Client: The target is a cupin type-2 domain-containing protein from Caulobacteraceae: MTRHVVPANELDWDAAFRGRHPFNPASEMSMIRLGEMTGLKRLGVNLIRIPPGKESFIPHAHTVEEEMVFVIEGAGAVVLDGVSHPIGPGDYVGFPTDGVVHNLVNTGESDLLYLTVGERARAEVADMPTIGKTTIFRNNRMTLFGPDGIEELSAEEWFARMQIGPPPER

The starting design is a 70-residue minibinder: MSAKEKIAKALKEHMKFYIEIAIEENEDAEEKVEELERAFRKFVIRKIFSEEETKEIAREALEEVLEERR

Predicted starting complex, target first:
Amino acid sequence: MTRHVVPANELDWDAAFRGRHPFNPASEMSMIRLGEMTGLKRLGVNLIRIPPGKESFIPHAHTVEEEMVFVIEGAGAVVLDGVSHPIGPGDYVGFPTDGVVHNLVNTGESDLLYLTVGERARAEVADMPTIGKTTIFRNNRMTLFGPDGIEELSAEEWFARMQIGPPPER
Amino acid sequence: MSAKEKIAKALKEHMKFYIEIAIEENEDAEEKVEELERAFRKFVIRKIFSEEETKEIAREALEEVLEERR
Repeated sequence: MTRHVVPANELDWDAAFRGRHPFNPASEMSMIRLGEMTGLKRLGVNLIRIPPGKESFIPHAHTVEEEMVFVIEGAGAVVLDGVSHPIGPGDYVGFPTDGVVHNLVNTGESDLLYLTVGERARAEVADMPTIGKTTIFRNNRMTLFGPDGIEELSAEEWFARMQIGPPPER
Repeated sequence: MSAKEKIAKALKEHMKFYIEIAIEENEDAEEKVEELERAFRKFVIRKIFSEEETKEIAREALEEVLEERR
């Protein structure tokens, strides 16, 4: 049965996915997957909560998936090609696939809460210039590499590396 | 297979996937190839593959898609 409405008072942040980018110890986020809960296939639609002082992911660029962020609560910054831009409630940020390196930082004293929408591409190439690595993702497989090495992972293995704490009960 | 060959294979499959979509959507396949090549201009992948090597991978991807669709 397809669910179309997710009432705000039914959001369960205690059961939300908690994650961190495997190569950025400063990252930490909680995510409620609104798009998946409502049957969306081509759009990733998520609510994201970032604790004070933490980053959403790692500075990265990608080639296919457009993304956007709309800030709901808190204070933060979006870092674009290494340049910090303050953001707060009501602000919009768009990430076209022009190669812009992006990441969010919670610069406030409370959680940074935002809605994010992105395309759910079946294939993508993402670059993480701060650590000299690139990923190629296709068919639930990821090739992670830099000049000095290569690693092949399933999508499941990659997400397991990102998960913080026990998996949500279900 | 060497690490470089594995990366080249993964990159070619990525390119083929999007070239096929461009053709299915009646978009210019050669423009899609150029777009895919431009996307990597600043990426770390250019430390592994020269511009010429990347163009050859893209050319092979396009040729394989066209041959498969004959």

Where does it sit?

Consultant: Every structure and outcome here is computed, not measured. The binder covers a site made largely of strands. Its first helix runs from target Ile150 and Phe145 past Ile136 to Ala123 and Arg122. Its second helix meets target Thr63 and Val125, and the following loop reaches target Asp127 and Phe145. Each variant is compared with the baseline, the best design so far, and only improvements carry forward.

Client: Is binding better after F43Y, or not?

Consultant: Not. It's predicted to be worse. Binder Phe43 nestles against target Ala61 to Thr63 and Val125 to Asp127. With tyrosine, no reliable pose emerges, perhaps because the added hydroxyl is hard to bury there.

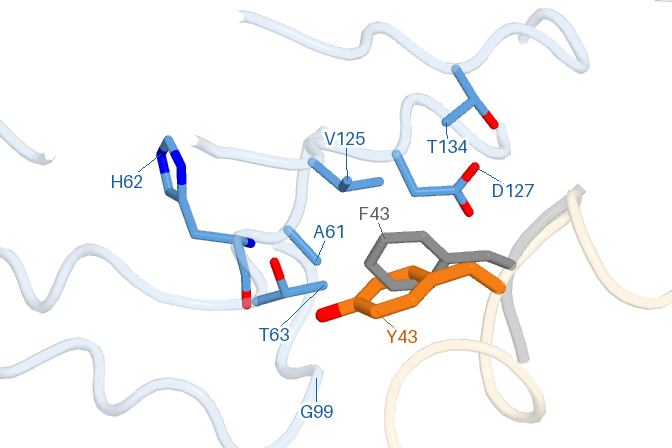
F43Y, with the old side chain gray, the new one orange, and target residues including His62, Thr63 and Val125 blue. The close-ups each come from a single predicted structure, whose polar contacts are dashed; only those that persist from model to model count as bonds in the text.

Client: Quick sanity check on F17M: gain, loss, or wash?

Consultant: A predicted loss. Binder Phe17 rests against target Arg122 and Ala123, whereas methionine leaves the binder's placement uncertain. Its flexible chain may hold that patch less firmly.

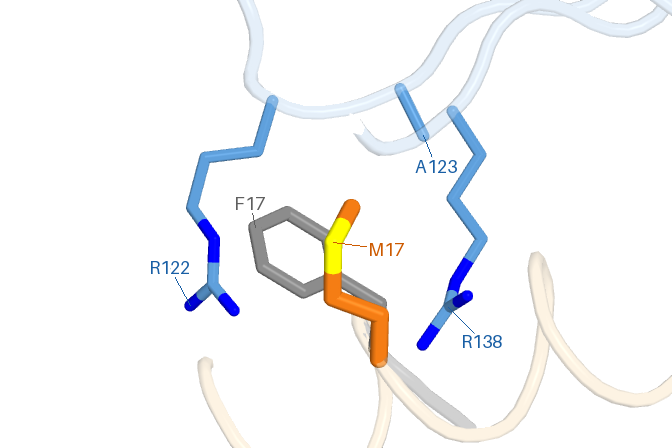
F17M beside target Arg122, Ala123 and Arg138.

Client: Would you expect H14L with I48V to help the binder engage?

Consultant: No, they should hinder it severely. Binder His14 touches target Ala123, Glu124 and Val125, and binder Ile48 touches target Phe145. The variant has no dependable pose, and neither edit can be blamed alone.

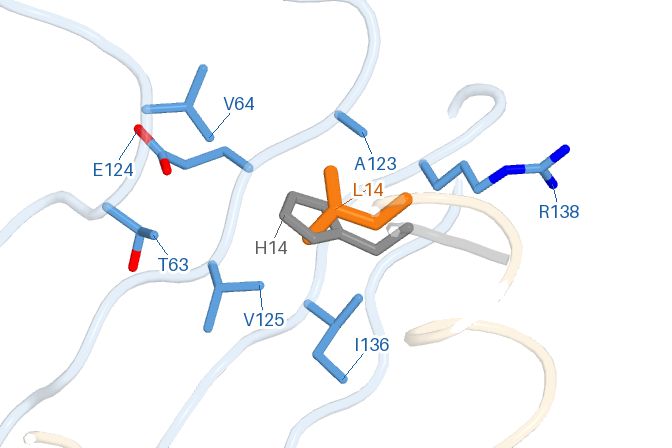
H14L near target Ala123, Glu124 and Val125.

Client: Is K47V harmful or helpful?

Consultant: Very harmful, the prediction says. Lys47, in the binder's loop, has no consistent target partner, yet with valine the pose becomes uncertain. The contacts don't explain this.

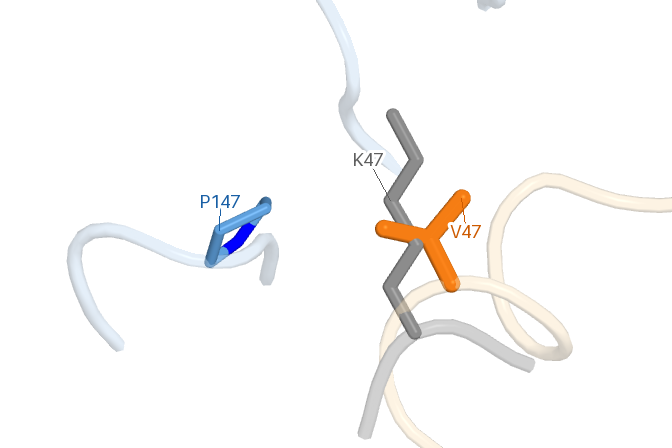
K47V with target Pro147.

Client: Is binding better after E13D plus F43L?

Consultant: It's predicted to be worse. Binder Glu13 only grazes target Arg138, while Asp13 forms a salt bridge with it. Binder Leu43 keeps target Thr63, Val125 and Asp127 but gives up Ala61, His62 and Ala126. Binder Lys42 gains a hydrogen bond to target Asp98's backbone, and binder Phe40 leaves target Thr63. This variant can't separate the two edits.

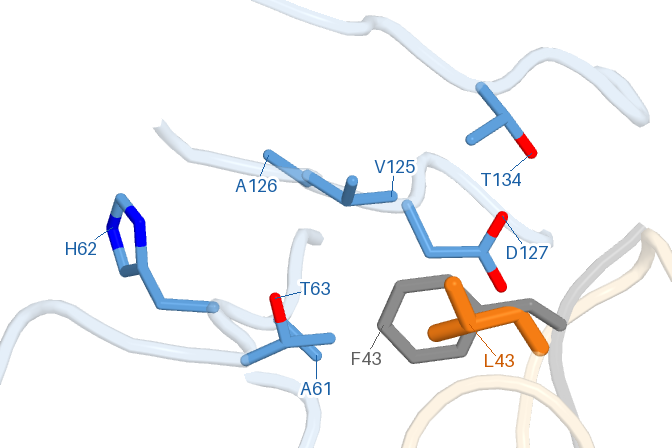
F43L among target His62, Thr63, Val125 and Asp127.

Client: F43Q with V44Y: gain, loss, or wash?

Consultant: A large predicted loss. Binder Phe43 offers a nonpolar ring, while Val44 touches target Gly132 and hydrogen-bonds through its backbone to target Asp127. No trustworthy pose remains. Glutamine's polarity, tyrosine's bulk or both could be responsible.

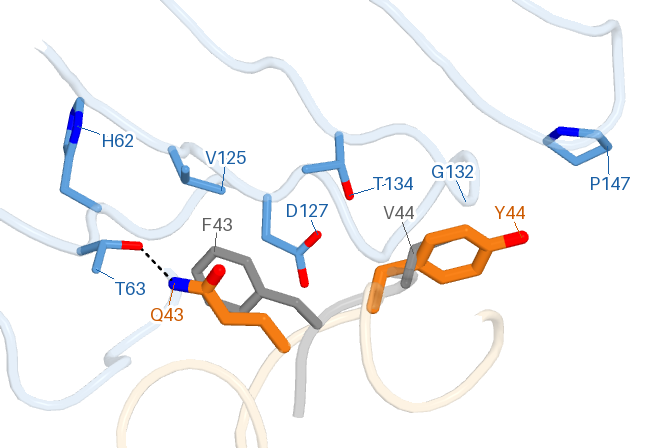
F43Q and V44Y near target Thr63, Asp127 and Gly132.

Client: Would you expect F17V to help?

Consultant: Yes, it should help, and it joins the baseline. Binder Val17 keeps the contacts with target Arg122 and Ala123. Binder Ile21 now also reaches that arginine, and binder Ala10 reaches target Thr143. Compact valine may let the helix settle in a way that phenylalanine and methionine don't.

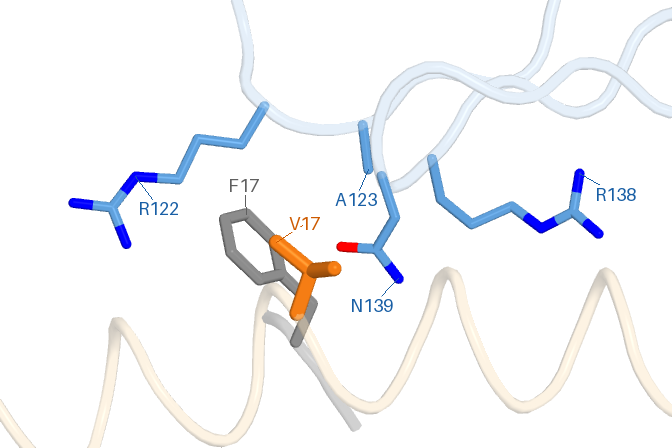
F17V beside target Arg122 and Ala123.

Client: Is I7L harmful or helpful?

Consultant: Very harmful, as modelled. Binder Ile7, on the first helix, lies against target Phe145 and Ile150, but leucine yields no clear placement. The two are equal in size, so branching probably matters.

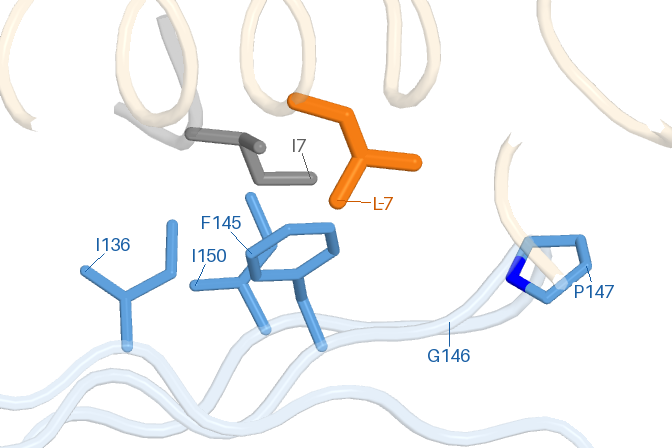
I7L near target Phe145 and Ile150.

Client: Is binding better after I7W, or not?

Consultant: Not. It's predicted to be far worse. Binder Trp7 still meets target Phe145 and Ile150. That phenylalanine gains binder Ala10 but loses binder Ile48, and binder Glu24 pairs with target Arg122. As with leucine, hydrophobicity seems insufficient without isoleucine's shape.

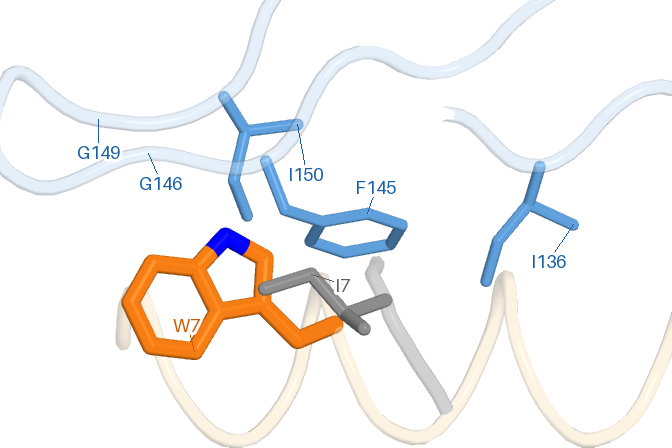
I7W near target Ile136, Phe145 and Ile150.

Client: Quick check on E13D alone: gain, loss, or wash?

Consultant: A computed loss. In this baseline, binder Glu13 forms salt bridges with target Arg138 and Arg141. Asp13 touches Arg138 but makes neither bridge. Its shorter reach may matter in this pose, although it does bridge to Arg138 in the earlier paired variant.

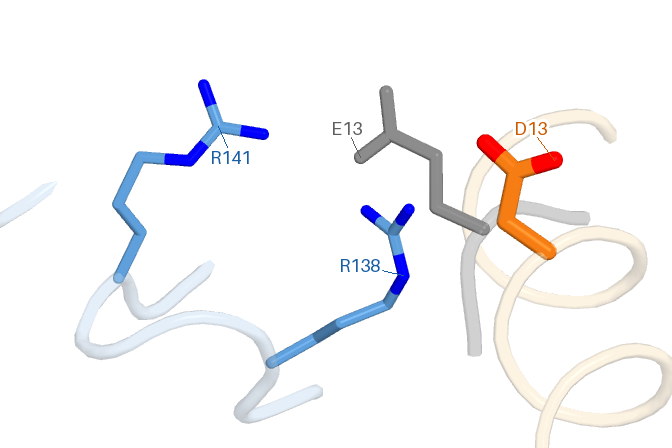
E13D with target Arg138 and Arg141.

Client: Would you expect E13K to help engagement?

Consultant: No, it should hinder it greatly. Lysine puts a positive charge where glutamate pairs with those two target arginines. Repulsion plausibly explains why no convincing pose appears.

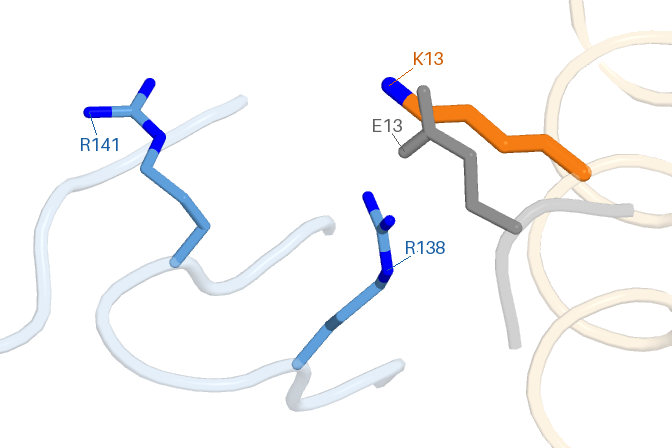
E13K with target Arg138 and Arg141.

Client: Is I21K harmful or helpful?

Consultant: Very harmful, by prediction. Binder Ile21 leans on target Arg122, and with lysine the placement is unresolved. Again, a positive charge beside an arginine may be the trouble.

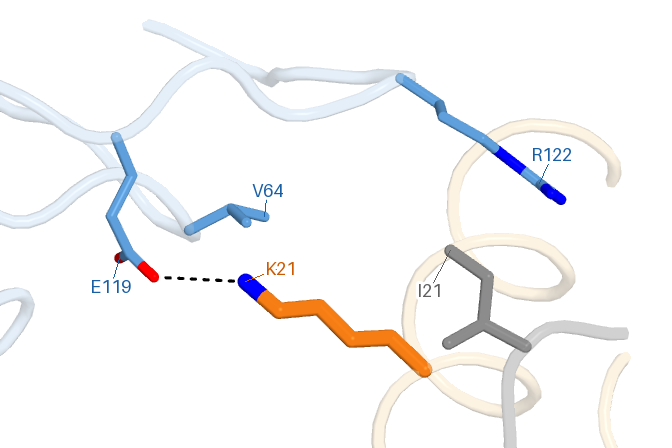
I21K near target Val64, Glu119 and Arg122.

Client: Is binding better after A10W?

Consultant: It's expected to be far worse. Binder Ala10 tucks against target Ile136 and Thr143. Tryptophan gives no reliable pose, probably because its rings need more room than the helix leaves.

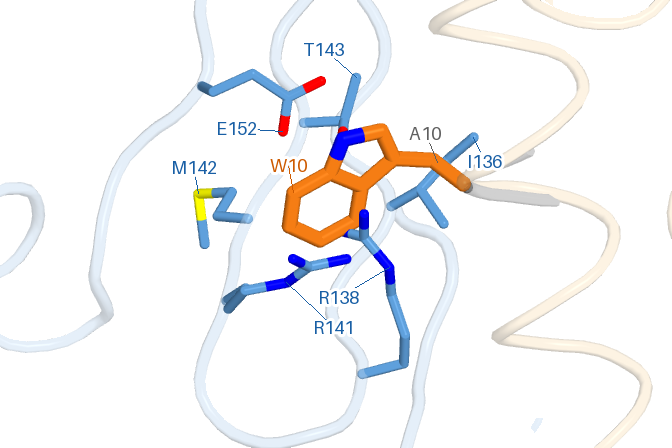
A10W laid onto the baseline's pose, near target Ile136, Arg138 and Thr143.

Client: F43I: gain, loss, or wash?

Consultant: A predicted wash, so Phe43 stays. Binder Ile43 keeps target Thr63, Val125 and Asp127 but drops Ala61 and His62, while binder Val44 picks up target Thr134. A nonpolar side chain seems adequate here without a ring.

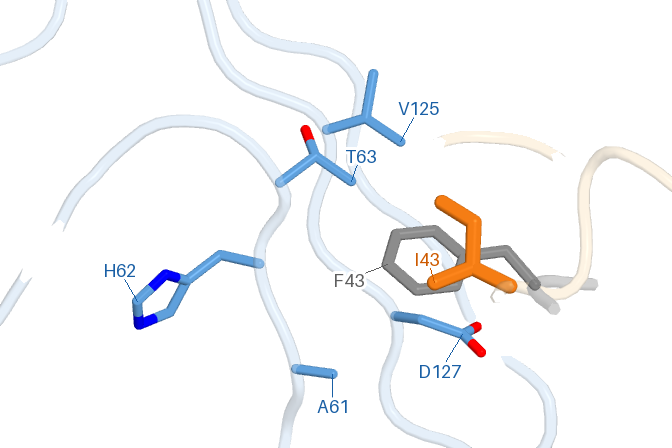
F43I among target His62, Thr63, Val125 and Asp127.

Client: Would you expect H14F to help?

Consultant: Yes, it should help greatly, and it enters the baseline. Binder Phe14 retains histidine's contacts with target Ala123, Glu124, Val125 and Ile136, and adds Val64. This patch is mostly hydrophobic, so it likely suits a nonpolar ring better than a polar one.

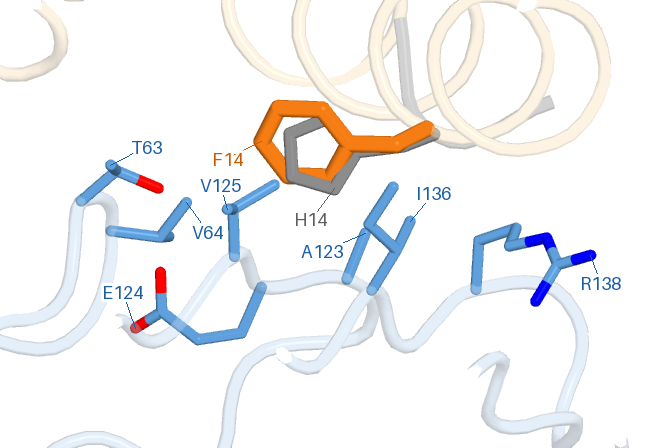
H14F among target Val64, Ala123, Val125 and Ile136.

Client: Are I45T and R46Y together harmful or helpful?

Consultant: Helpful, the prediction says, and both carry forward. In the binder's loop, Ile45 only brushes target Thr134 and Phe145, and Arg46 has no regular partner. Now Thr45 hydrogen-bonds to target Asp127 through both backbone and side chain and touches target Pro129, while Tyr46 lies along target Phe145, Gly146 and Pro147.

Binder Val44 gives up its hydrogen bond to target Asp127 and gains a contact with Thr134. Binder Phe40 and Phe43 lose target Thr63 and Val125, respectively. The loop seems better anchored, but the credit belongs to the pair.

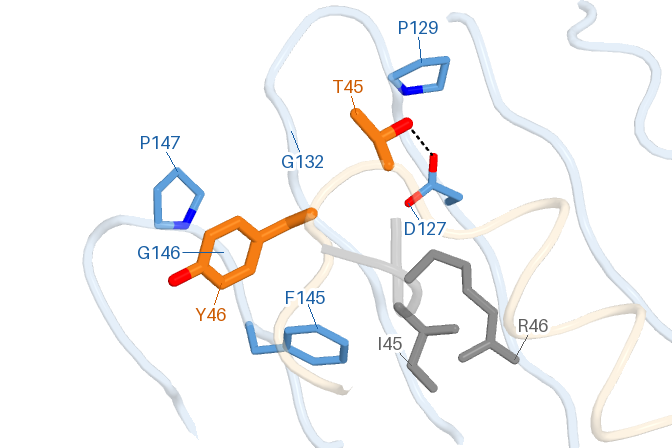
I45T and R46Y, with the old binder laid onto the new pose, near target Asp127, Pro129, Phe145 and Pro147.

Client: Is binding better after Y46F, or not?

Consultant: Not. It's predicted to be far worse. Without its hydroxyl, the ring keeps target Phe145 but trades Gly146 and Pro147 for Val125, Thr134 and Ile136. Binder Tyr18 loses target Ala123 and binder Val44 loses target Thr134, though binder Phe14, Glu24 and Phe40 gain contacts. The greasier ring may seek a different spot and disturb the wider fit.

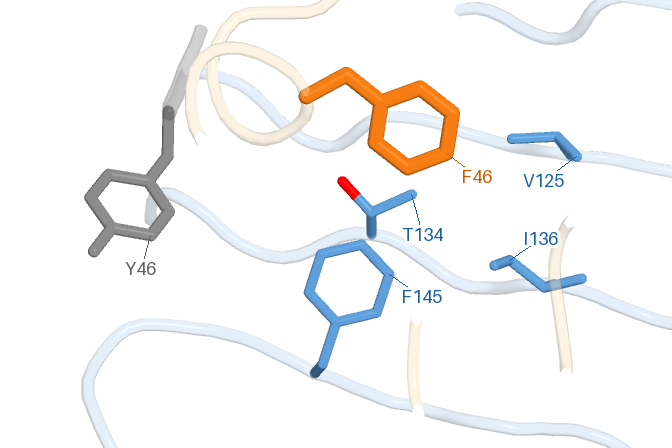
Y46F, with the old binder laid onto the new pose, near target Val125, Thr134, Ile136 and Phe145.

Client: A3T with Y18M: gain, loss, or wash?

Consultant: A computed wash, so neither is kept. Binder Thr3 touches target Ile150 as alanine does. Binder Met18 keeps target Val64 and Ala123 but lacks tyrosine's hydrogen bonds to the Arg122 and Ala123 backbone. Binder Phe14 regains target Ile136 and binder Glu24 bridges to target Arg122, which may compensate.

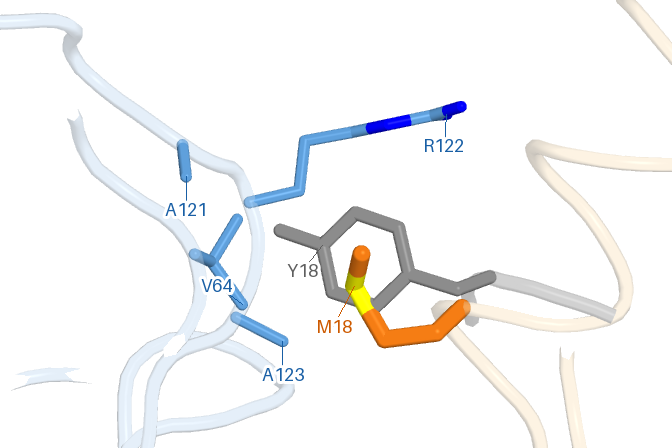
Y18M near target Val64, Arg122 and Ala123.

Client: Would you expect F43L alone to help?

Consultant: No, predicted engagement is about the same, and the baseline stands. Binder Phe43 now touches target His62, Thr63, Asp98 and Gly99. Leucine keeps the first two and exchanges the others for Ala61 and Val125 to Asp127. Like isoleucine, it seems an acceptable nonpolar filler.

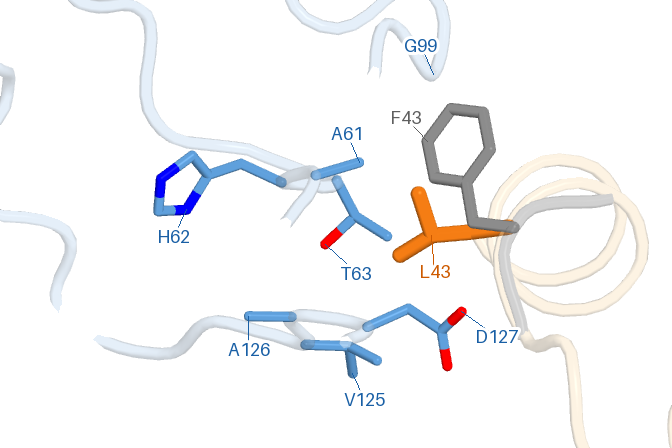
F43L among target His62, Thr63, Val125 and Asp127.

Client: Which design comes out best?

Consultant: The one carrying F17V, H14F, I45T and R46Y. It is predicted to be far better than the start, with a confidently modelled interface: MSAKEKIAKALKEFMKVYIEIAIEENEDAEEKVEELERAFRKFVTYKIFSEEETKEIAREALEEVLEERR

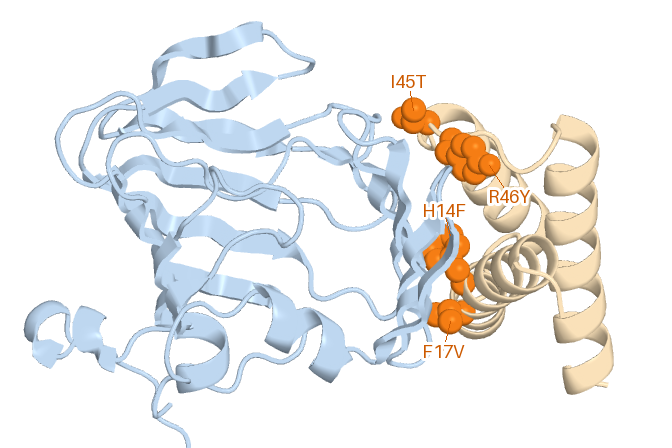
The final complex, with the target pale blue, the binder pale orange and side chains that differ from the start as orange spheres.

Client: What does this target want from a binder?

Consultant: On the binder's first helix, the predictions favor closely fitted nonpolar side chains: Ile7 against target Phe145 and Ile150, small Ala10 against target Ile136, Phe14 against target Val64 and Val125, and compact Val17 with Ile21 beside target Arg122. They also favor binder Glu13, whose negative charge reaches target Arg138.

On the second helix, they favor a nonpolar residue at 43, with phenylalanine, isoleucine and leucine about equal. In the loop, they favor Thr45 and Tyr46 together, hydrogen-bonding to target Asp127 and covering target Phe145 to Pro147.

They argue against lysine at binder positions 13 and 21, tryptophan at 7 and 10, methionine at 17, tyrosine at 43 and valine at 47. Even edits as conservative as I7L and Y46F carry large predicted costs, so similar chemistry is no guarantee of a similar fit.